# Reading the contacts between a nanobody and the phosphatase Stp

One histidine, standing on a helix of the bacterial serine/threonine phosphatase Stp, is the most distinctive feature of the surface studied here. The binder is a nanobody, a single antibody domain that meets its target mainly through three loops, CDR1 to CDR3. Every structure below is computed, and the effect of each swap is inferred from how a prediction model judges the interface, not from any measurement.

Target, Stp: MHLSQALTHRGTVREINEDAMLELPHIGIWVVADGMGGHAAGDVASQLVIDNIQQAVDGLSPELISVDILKLALQNSNTQLQQMSQTDFEGKVAGSTVVVLWLFQGDYHLLWVGDSRIYLLRQQKMTMITKDHSQVNDMVDEGLLAAEDAESHPLANVITRAVGVDSQLDIDYRTGKVVEGDTFLLCSDGLNKELSDTEIEATINSGNIIDSGLALLHASLVRNARDNVTCILVKNTQVTSGLSSKDISESNDDFDKTIPVFI
Starting nanobody: QVQLQESGGGLVQAGGSLRLSCAASGSTSSILSMGWYRQAPGKQRELVAAINSGGSTIYANSVKGRFTISRDNAANTVYLQMNSLKPEDTAVYYCNVLIWNPSGEVDDYWGQGTQVTVSS

Predicted complex (target, then binder):
């Protein structure tokens, strides 16, 4: 069973929220999409990405879901947004980032486009497990910028890939093993513009995912969040034998319709 | 739409106590979090304390052990009991409420602020 907490907020500067998110804990899928474009086109773009993923997996048993189905949903989103640019947005580009987390049978699967991120917190250490499609990362890969200088660079927010922008959509993919107690963070860049990785790590380590999610949002608002802020925290709660003292001491059959407390 | 009514500020001597309250009215059924921020002259606004709908609390390190946040769910009212007050606690205190809106996004609402002044 997976626990998740998803929060999205307009921020203190922007007039609308062009982020979108999806929580499907029953099949192990979570998505953050960060939309871009004028006249609320970004709101349409991020929501279209979310809706296409939802529709692609709707009614499927978990065993029928695949990385290829998720990639096709993103490719269809790319095609639809390019068509809408011509028909609905007066030739202007509307696009969206996306990060997809899929947890299935002890594996994580990540798909992403753009600079929204997925972090893994394991044994209290947080690492970014996506790589931003950004101009500064291209500069680092080319040897023009030191990796430690990328986050503070003036061009740090310039992305090089988004859904809906190019006719060819390159979707990055990564997979790995899930360990009991792993926590994943999916976020739009509005979070990491306001909070450092060290601050995010400390916040997640200090509480359960519900309290941590609220603390991340409160910290962003206190810093006058310049962009939309979206985060999803996902806790892998698969029990392995002999690990939880809580499980040893009593039966947990008395949880009701409320979110389980992880103490 | 949510309206916030703050009360309880004022002048107090160091070591004294105050109790802030904030009542939320209007569309309050989806409240996610209630709490307080503060802003001292020349400083950035900071979170003081928050309480979520499930009763879990968050405190700034500078107030842990001295301040207690609580709420009355029936009245949609949050309280901040401030004990052992220090001159450093002098600030304008703002009630904050986070609410899920119908689209599943979080909206924030802020009070107008109440002055707390702690004299030495």
């Amino acid at each position: 069973m997976h626990l998740s907490q998803a929060l999205t907020h307009r921020g203190t500067v922007r007039e609308i929220n062009e982020d979108a998110m999806l929580e499907l804990p029953h099949i192990g899928i979570w998505v953050v999409a960060d939309g871009m474009g004028g006249h609320a086109a970004g709101d349409v773009a991020s929501q279209l990405v979310i809706d296409n993923i939802q529709q692609a997996v709707d009614g499927l048993s978990p065993e029928l879901i695949s990385v290829d189905i998720l990639k096709l949903a993103l490719q269809n989103s790319n095609t639809q947004l390019q068509q809408m640019s011509q028909t609905d947005f007066e030739g202007k580009v509307a696009g969206s980032t996306v990060v997809v987390l899929w947890l299935f049978q002890g594996d994580y699967h990540l798909l992403w486009v753009g600079d929204s991120r997925i972090y893994l917190l394991r044994q209290q250490k947080m690492t970014m497990i996506t790589k931003d499609h950004s101009q500064v990362n291209d500069m680092v890969d080319e040897g023009l910028l030191a990796a430690e200088d990328a986050e503070s660079h003036p061009l740090a927010n310039v992305i090089t890939r988004a859904v809906g922008v190019d006719s060819q959509l390159d979707i990055d993919y990564r997979t790995g093993k899930v360990v009991e107690g792993d926590t994943f963070l999916l976020c739009s860049d509005g979070l990491n513009k306001e909070l450092s990785d060290t601050e995010i790590e400390a916040t997640i380590n200090s509480g359960n995912i519900i309290d941590s999610g609220l603390a991340l949002l409160h910290a962003s608002l206190v810093r006058n969040a310049r962009d939309n802020v979206t985060c999803i925290l996902v806790k892998n709660t698969q029990v392995t034998s002999g690990l939880s003292s809580k499980d040893i001491s009593e039966s947990n059959d008395d949880f009701d319709k409320t979110i389980p407390v992880f103490i | 739409q949510v309206q916030l009514q703050e009360s309880g500020g004022g002048l107090v001597q160091a070591g004294g106590s105050l109790r802030l309250s904030c009542a939320a009215s209007g569309s309050t059924s989806s409240i996610l979090s209630m709490g307080w921020y503060r802003q001292a002259p020349g400083k950035q606004r900071e979170l003081v304390a928050a309480i979520n709908s499930g009763g879990s609390t968050i405190y700034a390190n500078s107030v842990k052990g001295r301040f207690t946040i609580s709420r009355d769910n029936a009245a949609n009212t949050v309280y901040l009991q401030m004990n052992s007050l220090k001159p450093e606690d002098t600030a304008v205190y703002y009630c904050n409420v986070l609410i899920w809106n119908p689209s599943g996004e979080v909206d924030d609402y802020w009070g107008q602020g109440t002055q707390v002044t702690v004299s030495s």

Residues are numbered sequentially along each chain. The histidine is the target's H218. In the starting model, the binder's S33 and Y37 both hydrogen-bond to it, while L47, A50 and L98 lie against it. Nearby, the binder's N52 reaches the target's D211 and L214, and its CDR3 runs along a target strand that includes L7, T8 and H9. Each mutant below is made from the best design so far, called the current lead.

1. True or false: S33->V + D108->Y makes the nanobody a weaker binder of Stp? In the starting design, S33 in CDR1 hydrogen-bonds to the target's H218, and D108 in CDR3 hydrogen-bonds to and rests against the target's H9. True, by prediction: the mutant is much weaker, and the lead is unchanged. The model no longer settles on a trustworthy placement, so no new contacts can be read. Valine cannot replace serine's side-chain hydrogen bond, and tyrosine removes a negative charge beside H9. Either loss could matter, and this pair cannot separate them.

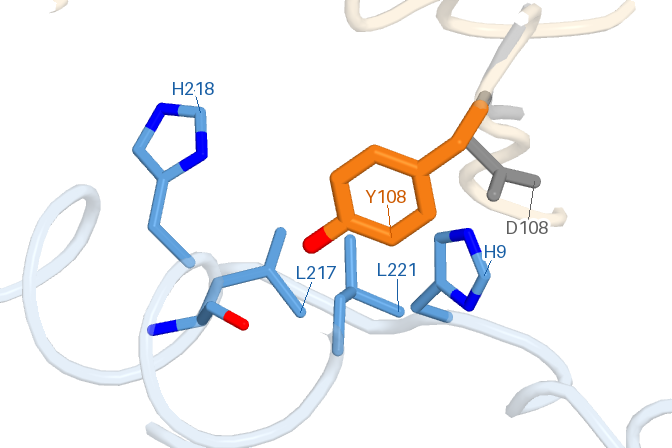
Close-up of D108->Y laid onto the earlier design's pose, with the old side chain in gray, the new one in orange and target residues H9, L217, H218 and L221 in blue. Each close-up shows one of several predicted models, with close polar atoms joined by dashes; the discussion ignores those that don't recur across predictions.

2. Statement: L32->M would impair recognition of Stp. True? L32 sits in CDR1, where its greasy side chain lies against the target's L214. True, recognition is predicted to be impaired, and the lead stays as it was. The modelled complex becomes too uncertain to show what M32 touches. Methionine is also greasy, so lost hydrophobicity is a poor explanation; more likely, its longer, more flexible chain fits less neatly.

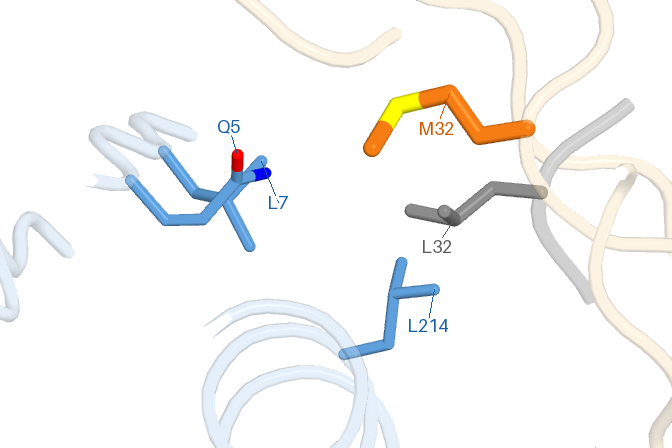
Close-up of L32->M with target residues Q5, L7 and L214.

3. Is binding to Stp enhanced in the N52->T mutant? N52, in CDR2, hydrogen-bonds to the target's D211 and also touches L214. Yes, the prediction is enhanced binding, so T52 is carried forward in the new current lead. T52 keeps the contact with L214, but the hydrogen bond to D211 is absent from this model. The contacts alone therefore don't explain the gain. One possibility is that threonine's methyl group suits the greasy L214 better than asparagine's wholly polar end.

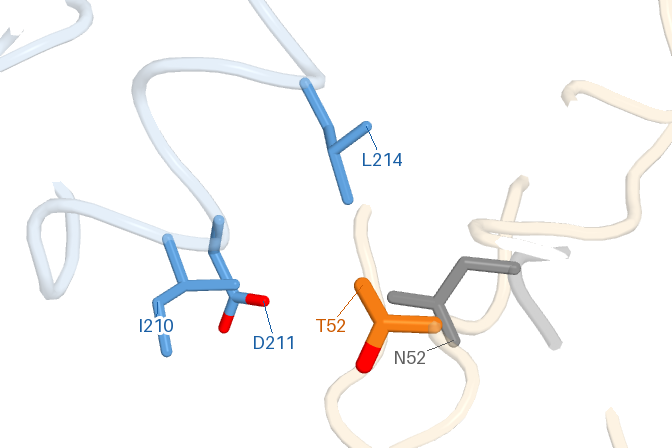
Close-up of N52->T with target residues I210, D211 and L214.

4. Rate D107->F as positive, negative or null for affinity. D107 is in CDR3 and only grazes the target's H9. Negative, most likely: the predicted loss is large, and the T52 lead stands. With F107 in place, the model offers no dependable arrangement of the two proteins. The old residue made little contact, so a lost bond is not the obvious culprit; the much larger aromatic ring may simply lack room.

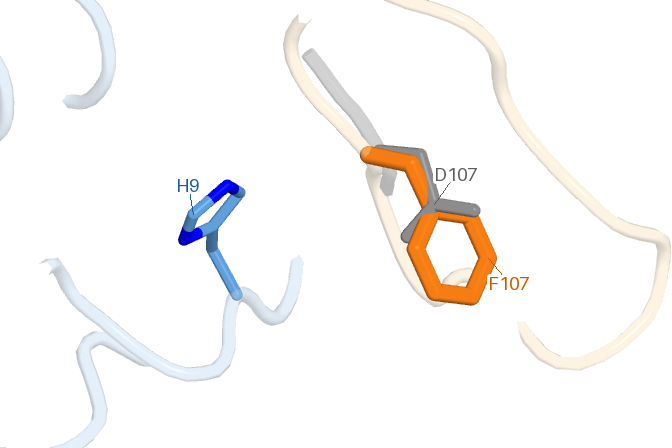
Close-up of D107->F with target residue H9.

5. Does V106->I improve binding to Stp? V106 is central to CDR3's contact with the target strand: its side chain meets L7, H9 and L217, and its backbone pairs with the backbone of T8. No, it is predicted to make binding much worse, and the lead is kept. The position of I106 cannot be modelled with confidence. Isoleucine is as greasy as valine but one carbon larger, so a tight fit is the likely reason.

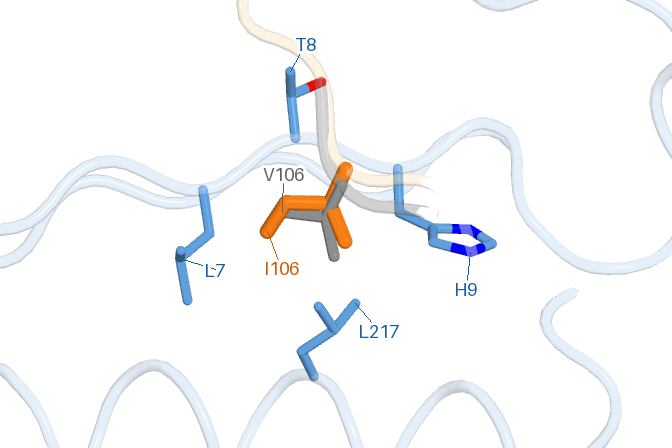
Close-up of V106->I with target residues L7, T8, H9 and L217.

6. Claim: the G54->Y + G104->A mutant and the current lead bind Stp about equally. True or false? G54, in CDR2, has no steady contact with the target, while G104, in CDR3, just brushes the target's T8 and M21. False; the mutant is predicted to bind far worse and is set aside. Its interface is too poorly defined to list contacts. Both swaps add a side chain where glycine had none, and crowding is a fair guess, though the blame cannot be divided between them.

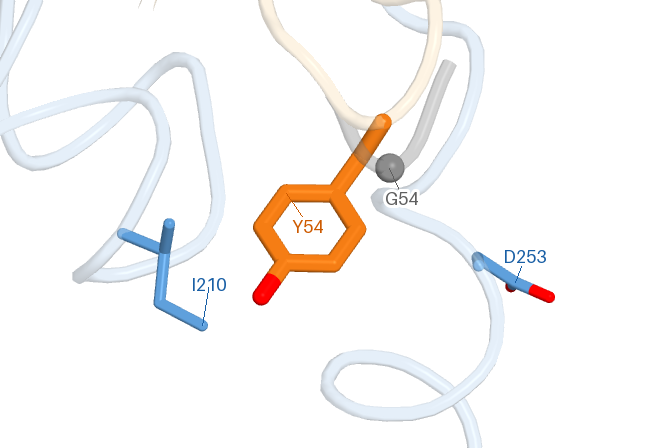
Close-up of G54->Y with target residues I210 and D253.

7. True or false: S56->L + D107->E makes the nanobody a weaker binder? S56, in CDR2, hydrogen-bonds to the target's D211 and rests against it; D107, in CDR3, has only its slight touch on H9. True, the mutant is predicted to be much weaker, and the lead does not change. Again the model gives no reliable docking. Leucine cannot make serine's side-chain hydrogen bond to D211, which is a plausible cause, but the longer acid at 107 may contribute too.

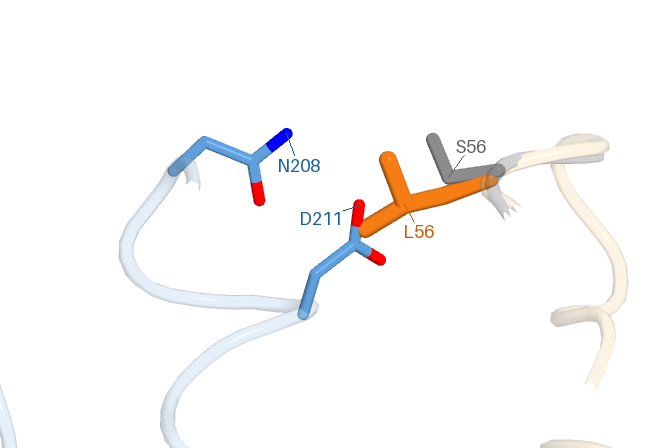
Close-up of S56->L laid onto the earlier design's pose, with target residues N208 and D211.

8. Statement: V106->L would impair recognition of Stp. True? The same CDR3 valine is at stake, with its side chain against the target's L7, H9 and L217 and its backbone paired with T8. True, recognition is expected to be severely impaired, and V106 stays in the lead. No believable set of contacts emerges for L106. Leucine, like isoleucine, is one carbon larger than valine, so both results fit a site with little spare room.

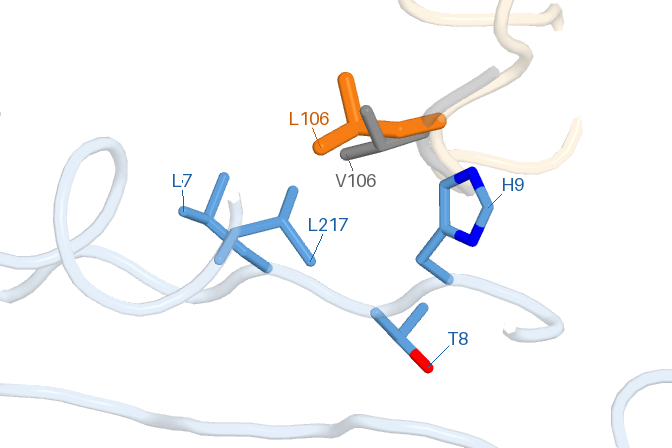
Close-up of V106->L with target residues L7, T8, H9 and L217.

9. Is binding enhanced in the I58->Q + D108->Y mutant? I58, in CDR2, lies against the target's A215, and D108, in CDR3, hydrogen-bonds to the target's H9. No, binding is predicted to be greatly diminished, and the lead remains. The model cannot place this mutant convincingly on Stp. Glutamine puts a polar group where a greasy side chain met alanine, and tyrosine again removes the charge near H9; which swap does the harm is unresolved.

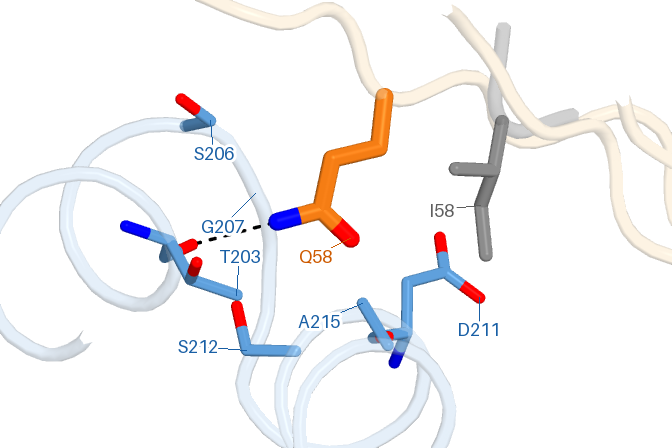
Close-up of I58->Q with target residues T203, S206, G207, D211, S212 and A215.

10. Rate I58->L + W100->R as positive, negative or null for affinity. I58 still touches the target's A215, and W100, in CDR3, lies against the target's L7. Positive, most likely: the predicted gain is large, and both swaps enter the new current lead. L58 now meets A215, H218, I259 and V261, while the side chain of R100 hydrogen-bonds to Q5 and to the backbone of A6. The backbone of the binder's G54 also gains a hydrogen bond to D211. Wider greasy contact and new polar bonds both look helpful, but their shares are unknown.

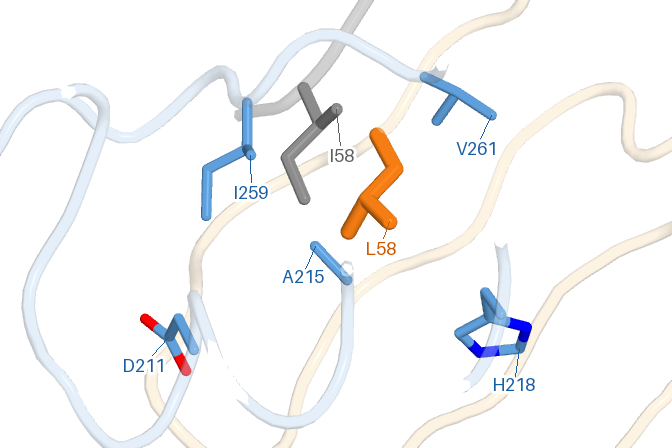
Close-up of I58->L with target residues D211, A215, H218, I259 and V261.

11. Does S56->Y improve binding to Stp? In this lead, S56 hydrogen-bonds to the target's D211 and touches both D211 and I259. No, it is predicted to make binding much worse, so S56 is retained. Y56 touches D211 and F255, but its hydrogen bond to D211 is gone. So are G54's backbone bond to D211 and T57's bonds to T258 and I259. The bulky ring probably disturbs this stretch of CDR2.

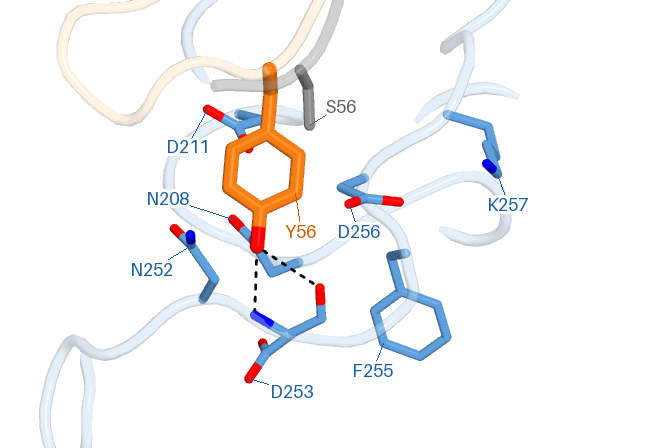
Close-up of S56->Y with target residues N208, D211, N252, D253, F255, D256 and K257.

12. Claim: the L32->V mutant and the current lead bind about equally. True or false? L32, in CDR1, still rests against the target's L214. False; the mutant is predicted to bind far worse, and L32 stays. V32 keeps its contact with L214, yet G54's backbone bond to D211 and L58's contact with H218 both disappear. Valine is shorter than leucine, so it may fill the space less well. With the earlier methionine result, this suggests that leucine's particular shape matters here.

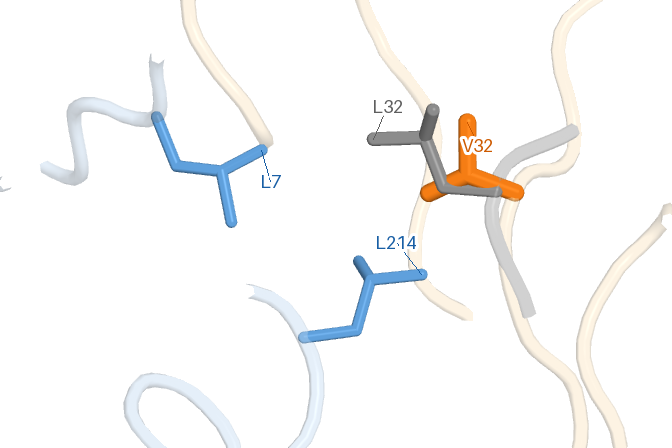
Close-up of L32->V with target residues L7 and L214.

13. True or false: R100->M makes the nanobody a weaker binder? R100, in CDR3, hydrogen-bonds through its side chain to the target's Q5 and to the backbone of A6. True, it is predicted to be weaker, and the lead keeps R100. M100 only skims A6 and L7. The binder's E46 gains a contact with I263, but G54 loses its backbone bond to D211. Methionine cannot replace arginine's side-chain hydrogen bonds, which is the likeliest reason.

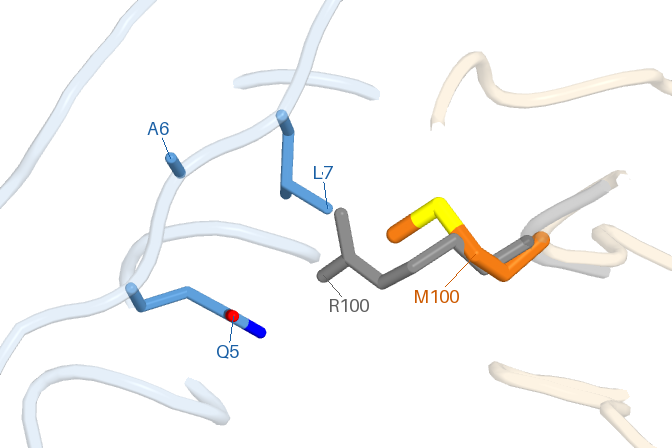
Close-up of R100->M with target residues Q5, A6 and L7.

14. Statement: Y59->G would impair recognition of Stp. True? Y59, at the end of CDR2, has only faint contact with the target's T258, I259 and V261. Not true; recognition is predicted to improve, and G59 joins the lead. The backbone of G59 now hydrogen-bonds with the backbones of I259 and V261. Removing a large side chain that did little probably lets the two chains come closer.

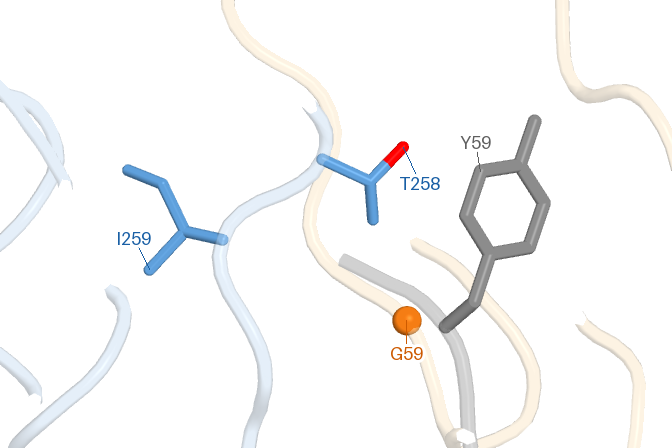
Close-up of Y59->G with target residues T258 and I259.

The overall best is this last lead, carrying N52->T, I58->L, Y59->G and W100->R. It is predicted to bind far better than the starting design, and in its model T52 does hydrogen-bond to D211.

Final nanobody: QVQLQESGGGLVQAGGSLRLSCAASGSTSSILSMGWYRQAPGKQRELVAAITSGGSTLGANSVKGRFTISRDNAANTVYLQMNSLKPEDTAVYYCNVLIRNPSGEVDDYWGQGTQVTVSS

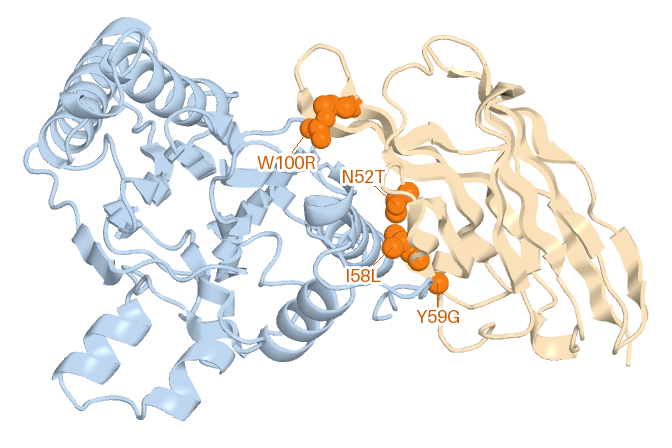
The whole final complex, with Stp in pale blue, the nanobody in pale orange and the side chains that differ from the start as orange spheres.

What does this target want from a binder? Around H218, the predictions favor hydrogen bonds from S33 and Y37 beside greasy neighbors such as L58. L214 calls for leucine at 32; neither methionine nor valine serves as well. Near D211, they favor threonine at 52 and a small, hydrogen-bonding serine at 56. Along the target's 258–261 stretch, a bare glycine at 59 allows backbone pairing. On the strand from Q5 to H9, arginine suits 100, valine suits 106, and D108 offers a charge beside H9.

The predictions warn against enlarging V106, placing tyrosine at 56 or phenylalanine at 107. Swaps at S33, G54, G104 and D108 were tried only in company, so caution there is sensible but unproven. The separate value of L58 is likewise unsettled, while R100 has firmer support because replacing it alone weakened the predicted binding.